Designing a helical minibinder against a DUF4314 domain-containing protein

This site on a DUF4314 domain-containing protein mixes hydrophobic side chains with charged residues and exposed backbone. A binder has to cover the greasy surface while compensating any polar groups it takes away from water. The candidate is a 65-residue minibinder that meets the target with two helices.

Target sequence: MKPISKERLAHLRKQYPAGARVQLLWMDDMQAPPTGTKGTVWGVDDTGSIMVQWDNGSSLNVVYGIDSCKVIDEKSREEA

Starting binder sequence: MSAEEYEELIEMFNKEYIALQELYDEALDSGKASDETIKMFESMLEIFENIMLYLVEKELEAKAQ

Computed backbone of the complex, before any changes:
Amino acid sequence: MKPISKERLAHLRKQYPAGARVQLLWMDDMQAPPTGTKGTVWGVDDTGSIMVQWDNGSSLNVVYGIDSCKVIDEKSREEA
Amino acid sequence: MSAEEYEELIEMFNKEYIALQELYDEALDSGKASDETIKMFESMLEIFENIMLYLVEKELEAKAQ
């Protein structure tokens, strides 16, 4: 099993800082929140998994290389 | 399209997105990729993320109908 590289981990931590808002795109877990669930990042662990507090109450991680989420701008209203 | 059909498309795009991420990671790990190559990967990844987010939004709309 090859651990995540330091370069990959640094990139993830820059992309997913604590407090970032994310939306779930895909999660391969029987207990996954529904696709499209929003959450708040509280960290990225040393394995590259993104730790998220999902708005539906779940705290399942986004597993690097399997699951996906996207950073969203919740202050981004539809402005011309 | 039905919510189920949107979900199938999201899974398909996720597989391609993960494959693209692996190529990006390999480019980073090599130490030989130019800044322009790195930015190209980042643009491509963002395009996939936007496509998947659009499909997720359509799936949610279909479920709400």
């Amino acid at each position: 099993m090859k651990p995540i590289s330091k370069e990959r981990l640094a990139h993830l931590r820059k992309q997913y800082p604590a407090g970032a808002r994310v939306q779930l795109l895909w999660m391969d877990d029987m207990q996954a929140p529904p696709t499209g669930t929003k959450g708040t990042v509280w960290g990225v662990d040393d394995t590259g998994s993104i730790m998220v507090q999902w708005d539906n109450g779940s705290s399942l991680n986004v597993v690097y290389g399997i699951d996906s989420c996207k950073v969203i701008d919740e202050k981004s209203r539809e402005e011309a | 399209m039905s919510a189920e059909e949107y979900e199938e498309l999201i899974e398909m795009f996720n597989k391609e997105y993960i494959a693209l991420q692996e190529l990006y990671d390999e480019a980073l790990d090599s130490g030989k990729a130019s800044d322009e190559t790195i930015k190209m990967f980042e643009s491509m990844l963002e395009i996939f993320e936007n496509i998947m987010l659009y499909l997720v939004e359509k799936e949610l709309e279909a479920k709400a109908q």

All structures here are computed models, and the binding outcomes are predictions drawn from them, not measurements. Each round modifies the parent sequence, meaning the best design so far.

1. Binder E11 rests against target W26, and binder E49 forms a salt bridge with target K70. Does E11N+E49Y give a stronger binder, a weaker binder or no change? Prediction: A much weaker binder. N11 still meets W26, and Y49 lies against target L25 and K70, but the salt bridge is gone, as is binder N50's hydrogen bond to K70. The ring may fit poorly here, though neither substitution is tested alone.

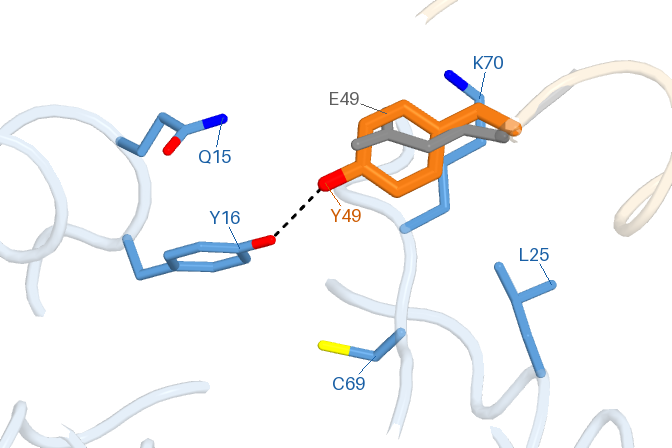
E49Y near target L25 and K70, with the old side chain gray, the new one orange and target residues blue. Throughout, dashed lines are the polar contacts of just the one model drawn; the description keeps to bonds found in a majority of the models.

2. Binder D25 forms a salt bridge with target R8 and a hydrogen bond with target Y64, while binder N50 hydrogen-bonds to target K70. After D25P+N50D, does the binder attach better? Prediction: No, it attaches less well. P25 touches R8 and D50 grazes K70, but those polar bonds disappear. Proline may also strain the first helix.

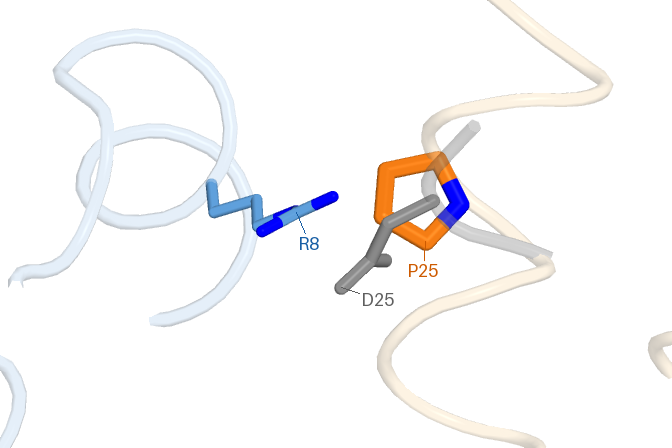
D25P beside target R8, with the old binder laid onto the new pose.

3. Binder I10 only brushes target L25 and W26, as binder L60 does target T35 and G36. How does I10K+L60A alter recognition of the target? Prediction: Recognition is about the same, so the parent sequence stays. K10 settles against W26 and hydrogen-bonds to T35, while A60 makes no lasting contact. Added contacts need not improve predicted binding.

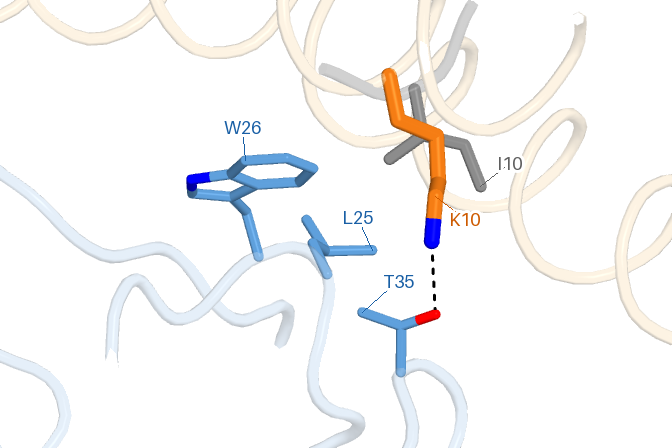
I10K with target L25, W26 and T35.

4. Binder E26 has no stable partner, and binder D29 skims target K2, S5 and R8. Is it fair to claim that E26D+D29L binds better than the parent sequence? Prediction: No, it is about equal. D26 gains a salt bridge to K2 and L29 leans on S5. Competition from water may limit the value of the new ion pair.

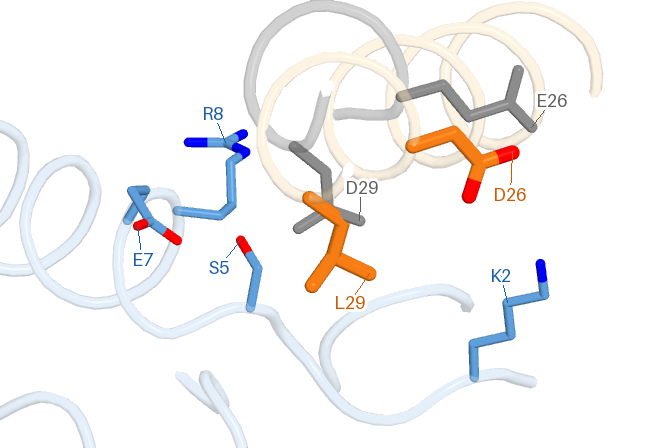
E26D+D29L with target K2, S5, E7 and R8.

5. Binder I18 covers target loop residues G65 and I66, and binder E49 pairs with target K70. Would I18M+E49V bind any differently? Prediction: Essentially no differently. M18 also reaches target D67, and V49 touches K70 without a salt bridge. Either that bridge is dispensable or methionine makes up for its loss.

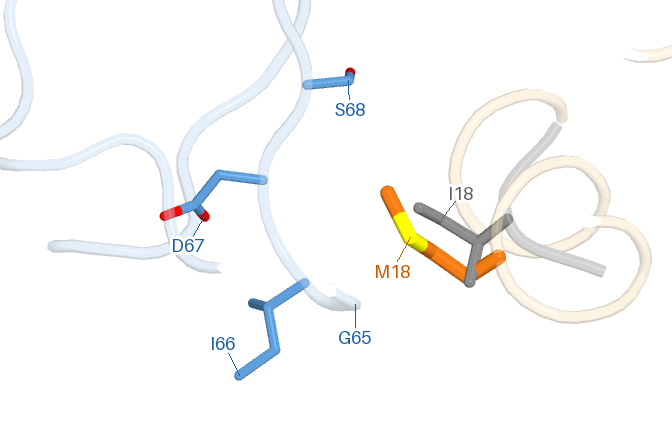
I18M with target G65, I66, D67 and S68.

6. Binder E11, in the first helix, lies against target W26. With E11P, would binding suffer? Prediction: No, it would hold steady. P11 keeps the contact, although binder E7 loses its own with W26. Binder E26 and E46 gain salt bridges to target K2 and K70, respectively, which might offset proline's usual cost in a helix.

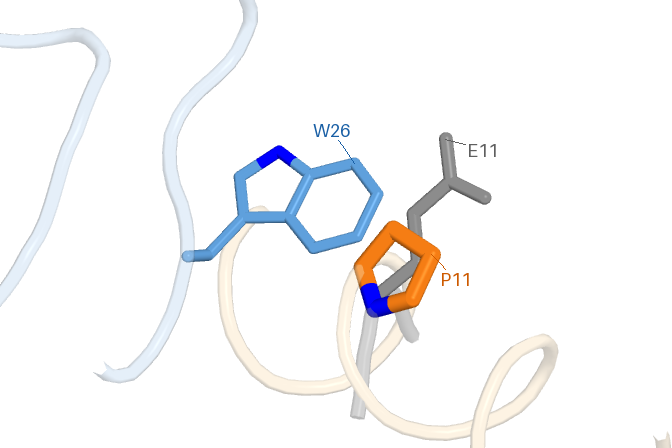
E11P beside target W26.

7. Binder D25 bonds with target R8 and Y64, and binder E49 with target K70. Is D25W+E49W stronger, weaker or unchanged as a binder? Prediction: Weaker. The pose shifts, with binder W25 against target R8, H11, L12 and Y64, and binder W49 against target L25, K70 and I72. Binder E22 and D29 take over the pairing with R8, but the bulky rings apparently force a less favorable fit.

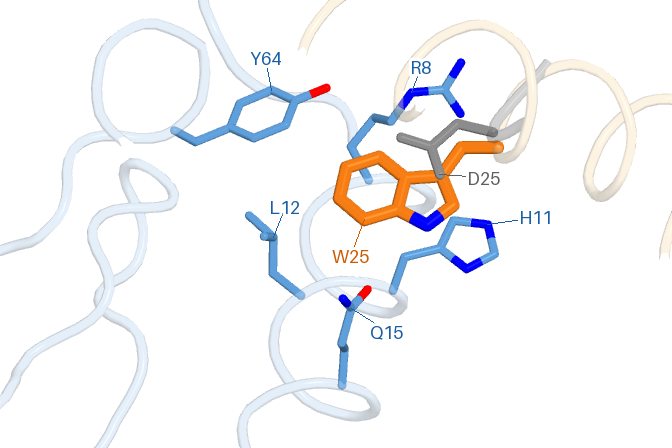
D25W with target R8, H11, L12 and Y64, the old binder laid onto the new pose.

8. Binder N14 touches target W26 and hydrogen-bonds to target S68 and the backbone of target I66. Does the binder attach better after N14Y? Prediction: No, less well. Y14 retains the W26 contact and the backbone bond but loses the bond to S68. Despite contacts gained elsewhere, the compact amide seems better matched to this polar spot.

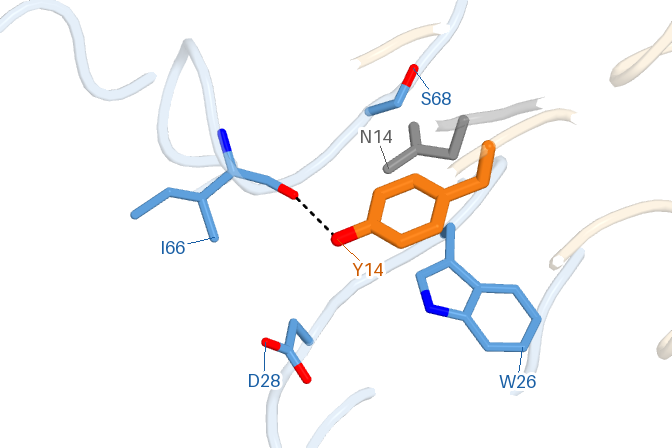
N14Y with target W26, D28, I66 and S68.

9. Binder E49, in the second helix, pairs its charge with K70 on a target strand. How does E49W alone alter recognition? Prediction: Recognition worsens greatly. The variant has no reliable modelled placement, so its contacts cannot be interpreted. Together with rounds 1 and 7, this suggests that large aromatics suit position 49 poorly.

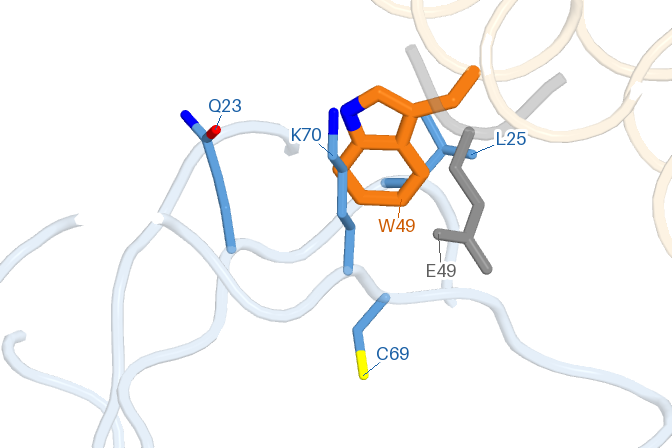
E49W with target Q23, L25, C69 and K70.

10. Binder N50 hydrogen-bonds to target K70. Would you agree that N50E makes a better binder? Prediction: No, it is about equal. E50 makes only glancing contact with K70, while binder E46 forms a salt bridge to it. The original hydrogen bond appears replaceable.

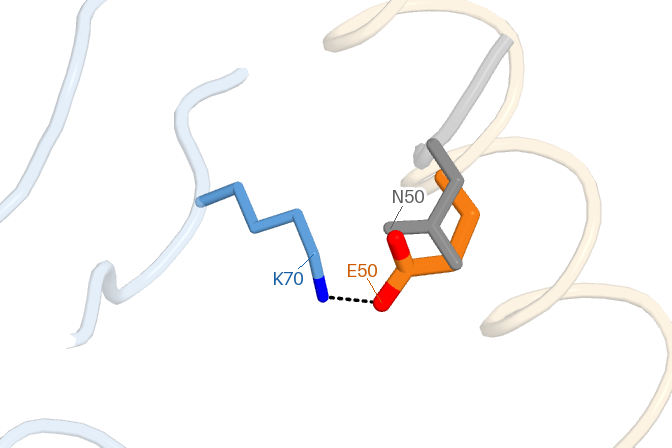
N50E beside target K70.

11. Binder V56, in the second helix, nestles against target L25 and T35. Would V56Y bind any differently from the parent sequence? Prediction: Yes, more weakly. Y56 touches T35 and hydrogen-bonds to its backbone, but leaves L25 as the pose shifts. The new bond probably cannot repay the loss of valine's close hydrophobic fit.

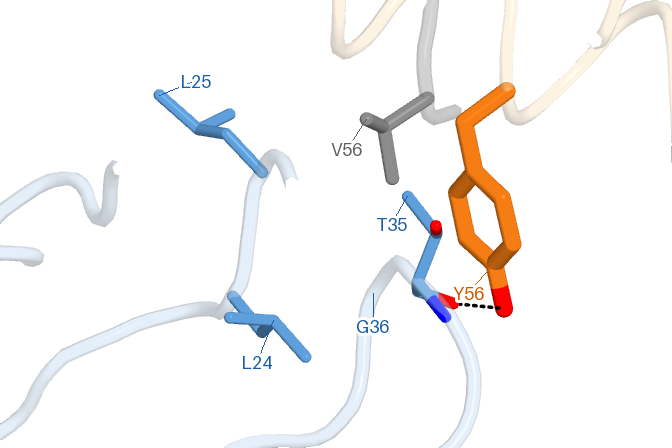
V56Y with target L24, L25, T35 and G36.

12. V56F replaces the same valine, beside target L25 and T35, with a ring that has no hydroxyl. Would binding suffer? Prediction: Yes, it would. F56 keeps T35 and loses L25. Since both aromatics give up that contact, size and shape are likelier causes than tyrosine's polarity.

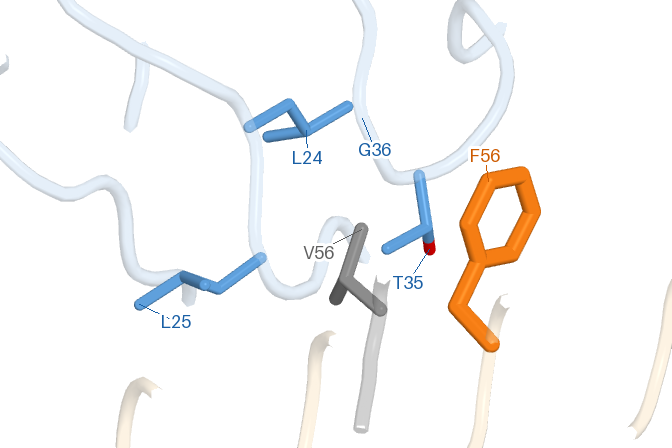
V56F with target L24, L25, T35 and G36.

13. E11D shortens the binder glutamate that rests on target W26. Is the result a stronger binder, a weaker one or no change? Prediction: No appreciable change. D11 still meets W26, suggesting that this contact does not need glutamate's full reach.

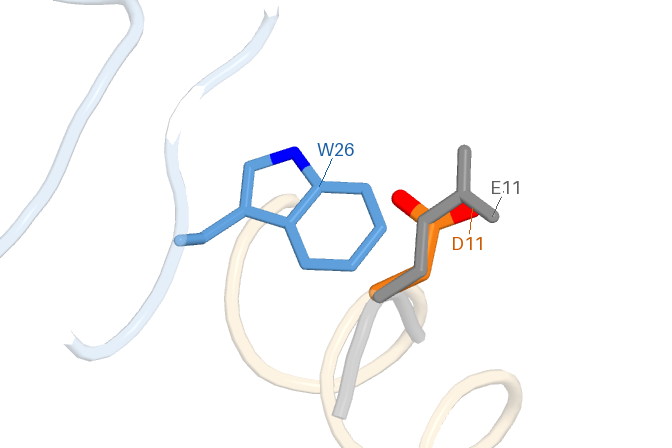
E11D beside target W26.

14. E11Q removes the charge from that same neighbor of target W26 while preserving its length. Does the binder attach better? Prediction: No, about as before. Q11 maintains the contact, so charge seems unimportant here. This tolerance points to E49Y as the likelier source of the loss in round 1.

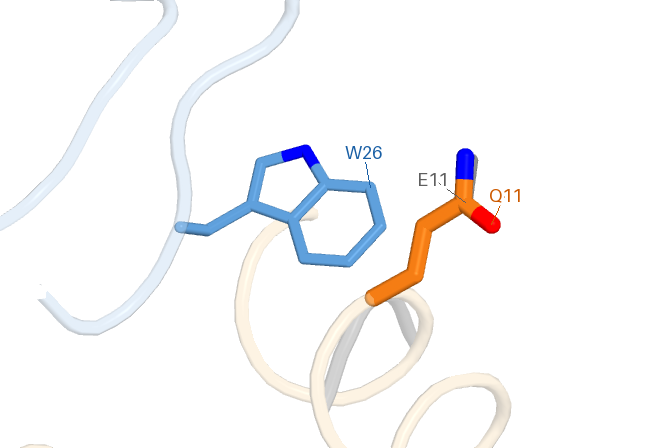
E11Q beside target W26.

15. Binder E49 pairs with target K70, and binder L53, a helical turn away, touches target Q23, L25 and K70. How does E49D+L53I alter recognition? Prediction: Recognition worsens greatly. D49 keeps the salt bridge, but I53 loses Q23, binder I18 loses target I66, and binder N50 no longer bonds to K70. A shorter acid, a differently branched hydrophobe or both may disturb how the helices sit.

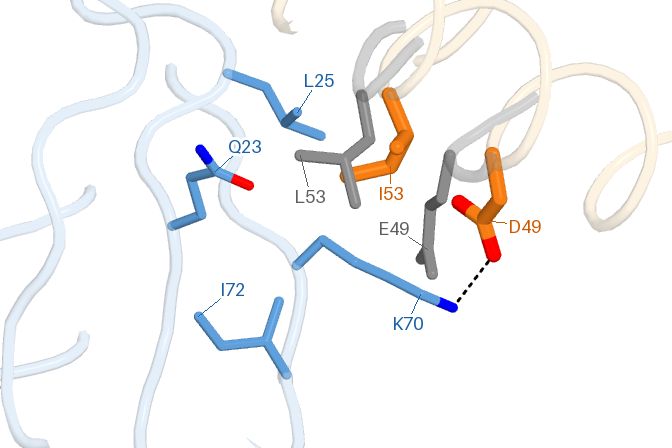
E49D+L53I with target Q23, L25, K70 and I72.

16. In the first helix, binder E7 touches target W26 and binder Y17 touches target S68. Would E7D+Y17F bind any differently? Prediction: Essentially no differently. Both contacts survive, so neither the longer acid nor the tyrosine hydroxyl seems necessary. The starting design is still the parent sequence.

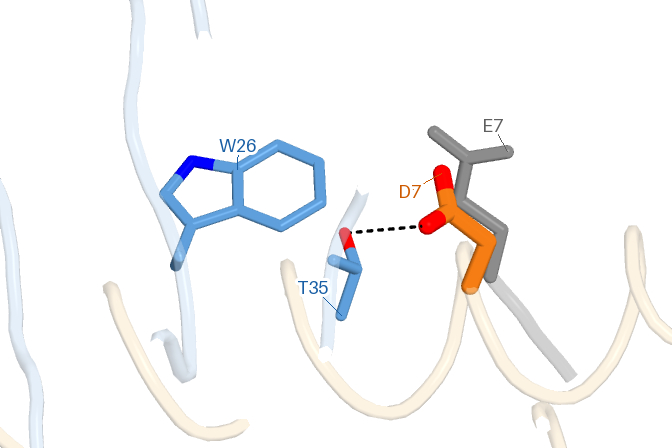
E7D with target W26 and T35.

17. Binder Y24, in the first helix, hydrogen-bonds to target H11. With Y24I, would binding suffer? Prediction: No, it would improve, and this variant becomes the parent sequence. I24 gives up the hydrogen bond and rests against target R8, while binder E26 and L28 gain contacts with target K2 and S5, respectively. The smaller hydrophobe may let the helix settle against the target's N-terminal segment.

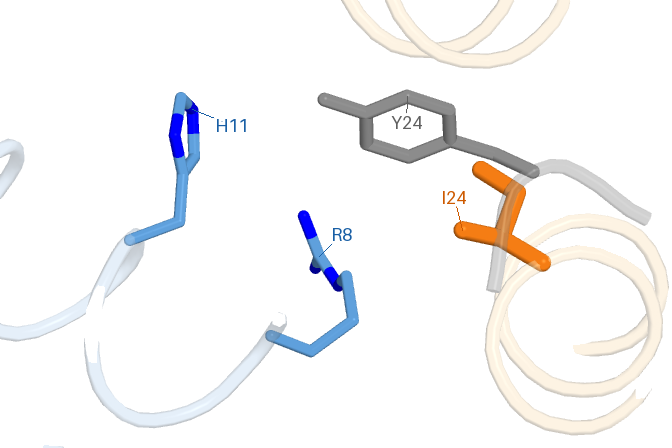
Y24I with target R8 and H11.

18. Binder E26 now lies against target K2, and binder E59, in the second helix, against target T35. Is it fair to claim that E26L+E59Y binds better than the new parent sequence? Prediction: Yes, it binds better, and both substitutions are carried forward. L26 and Y59 keep the same partners, although binder N50 loses its bond to target K70. Leucine and tyrosine may cover the nonpolar parts of lysine and threonine better than glutamates do, but their contributions cannot be separated.

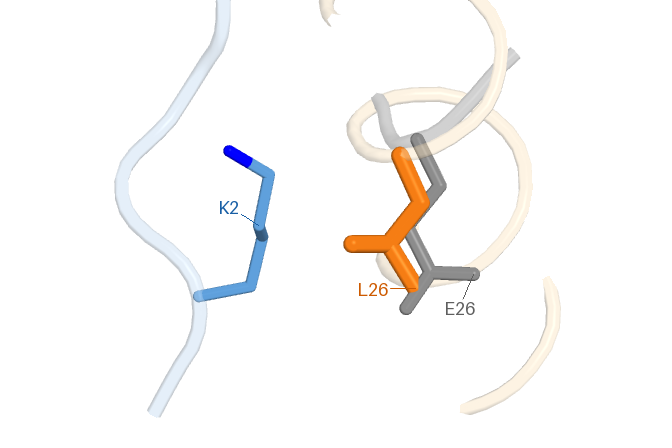
E26L beside target K2.

19. Binder N14 touches target W26 and bonds to target S68 and the I66 backbone, while binder E46 has no lasting partner. Does N14H+E46S give a stronger binder, a weaker one or no change? Prediction: A weaker one, so neither substitution is kept. H14 preserves those interactions and also presses against target D67 and S68, while S46 stays unengaged. Farther away, binder E22 loses target K2, and binder D25 loses target K2 and I4. The ring may nudge the first helix, though an effect of E46S cannot be excluded.

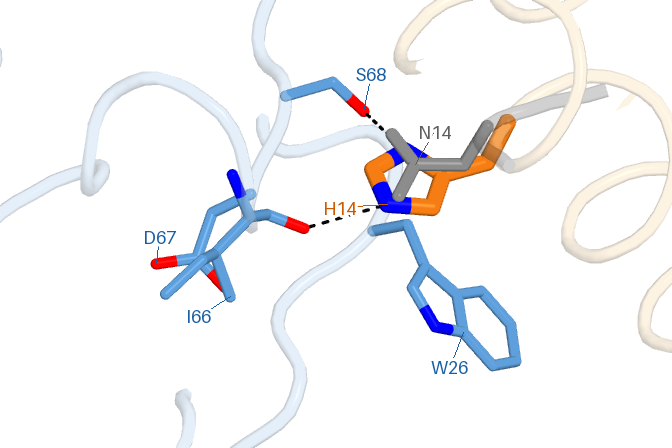
N14H with target W26, I66, D67 and S68.

The best design overall is Y24I+E26L+E59Y. It is predicted to bind far better than the starting design, and its interface is modelled with confidence.

Final binder sequence: MSAEEYEELIEMFNKEYIALQELIDLALDSGKASDETIKMFESMLEIFENIMLYLVEKYLEAKAQ

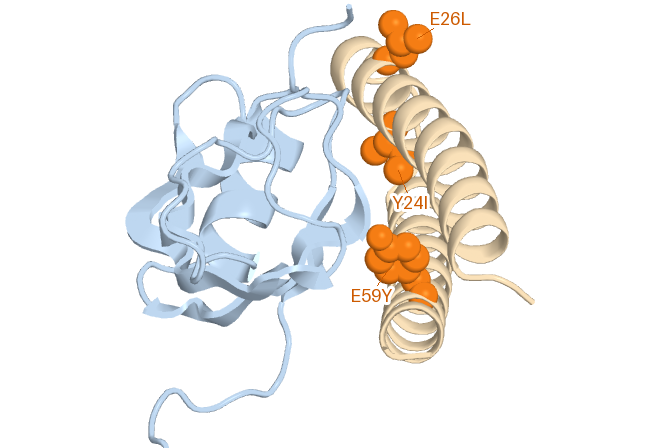
The final complex, with the target pale blue, the binder pale orange and side chains that differ from the start as orange spheres.

On the binder's first helix, the predictions favor a small amide at position 14, bonded to target S68 and the I66 backbone, with binder Y17 and I18 covering the same stretch. They favor a compact hydrophobe at 24 against target R8, and keeping binder D25, which in the final model hydrogen-bonds to target S5 and Y64. Binder positions 7, 10 and 11 border target W26 and appear more tolerant.

On the second helix, the predictions favor keeping glutamate at 49 beside target K70, with hydrophobic binder residues M52, L53 and V56 around target L25. Toward the edges of the interface, binder L26 and Y59 are favored as a pair, against target K2 and T35.

The changes to avoid are aromatic rings at binder positions 14, 49 and 56. Proline or tryptophan at 25 and the conservative-looking E49D+L53I are also disfavored, although that evidence comes only from paired substitutions. Across this site, predicted binding seems to depend more on side chains that fit than on added bulk or extra polar bonds.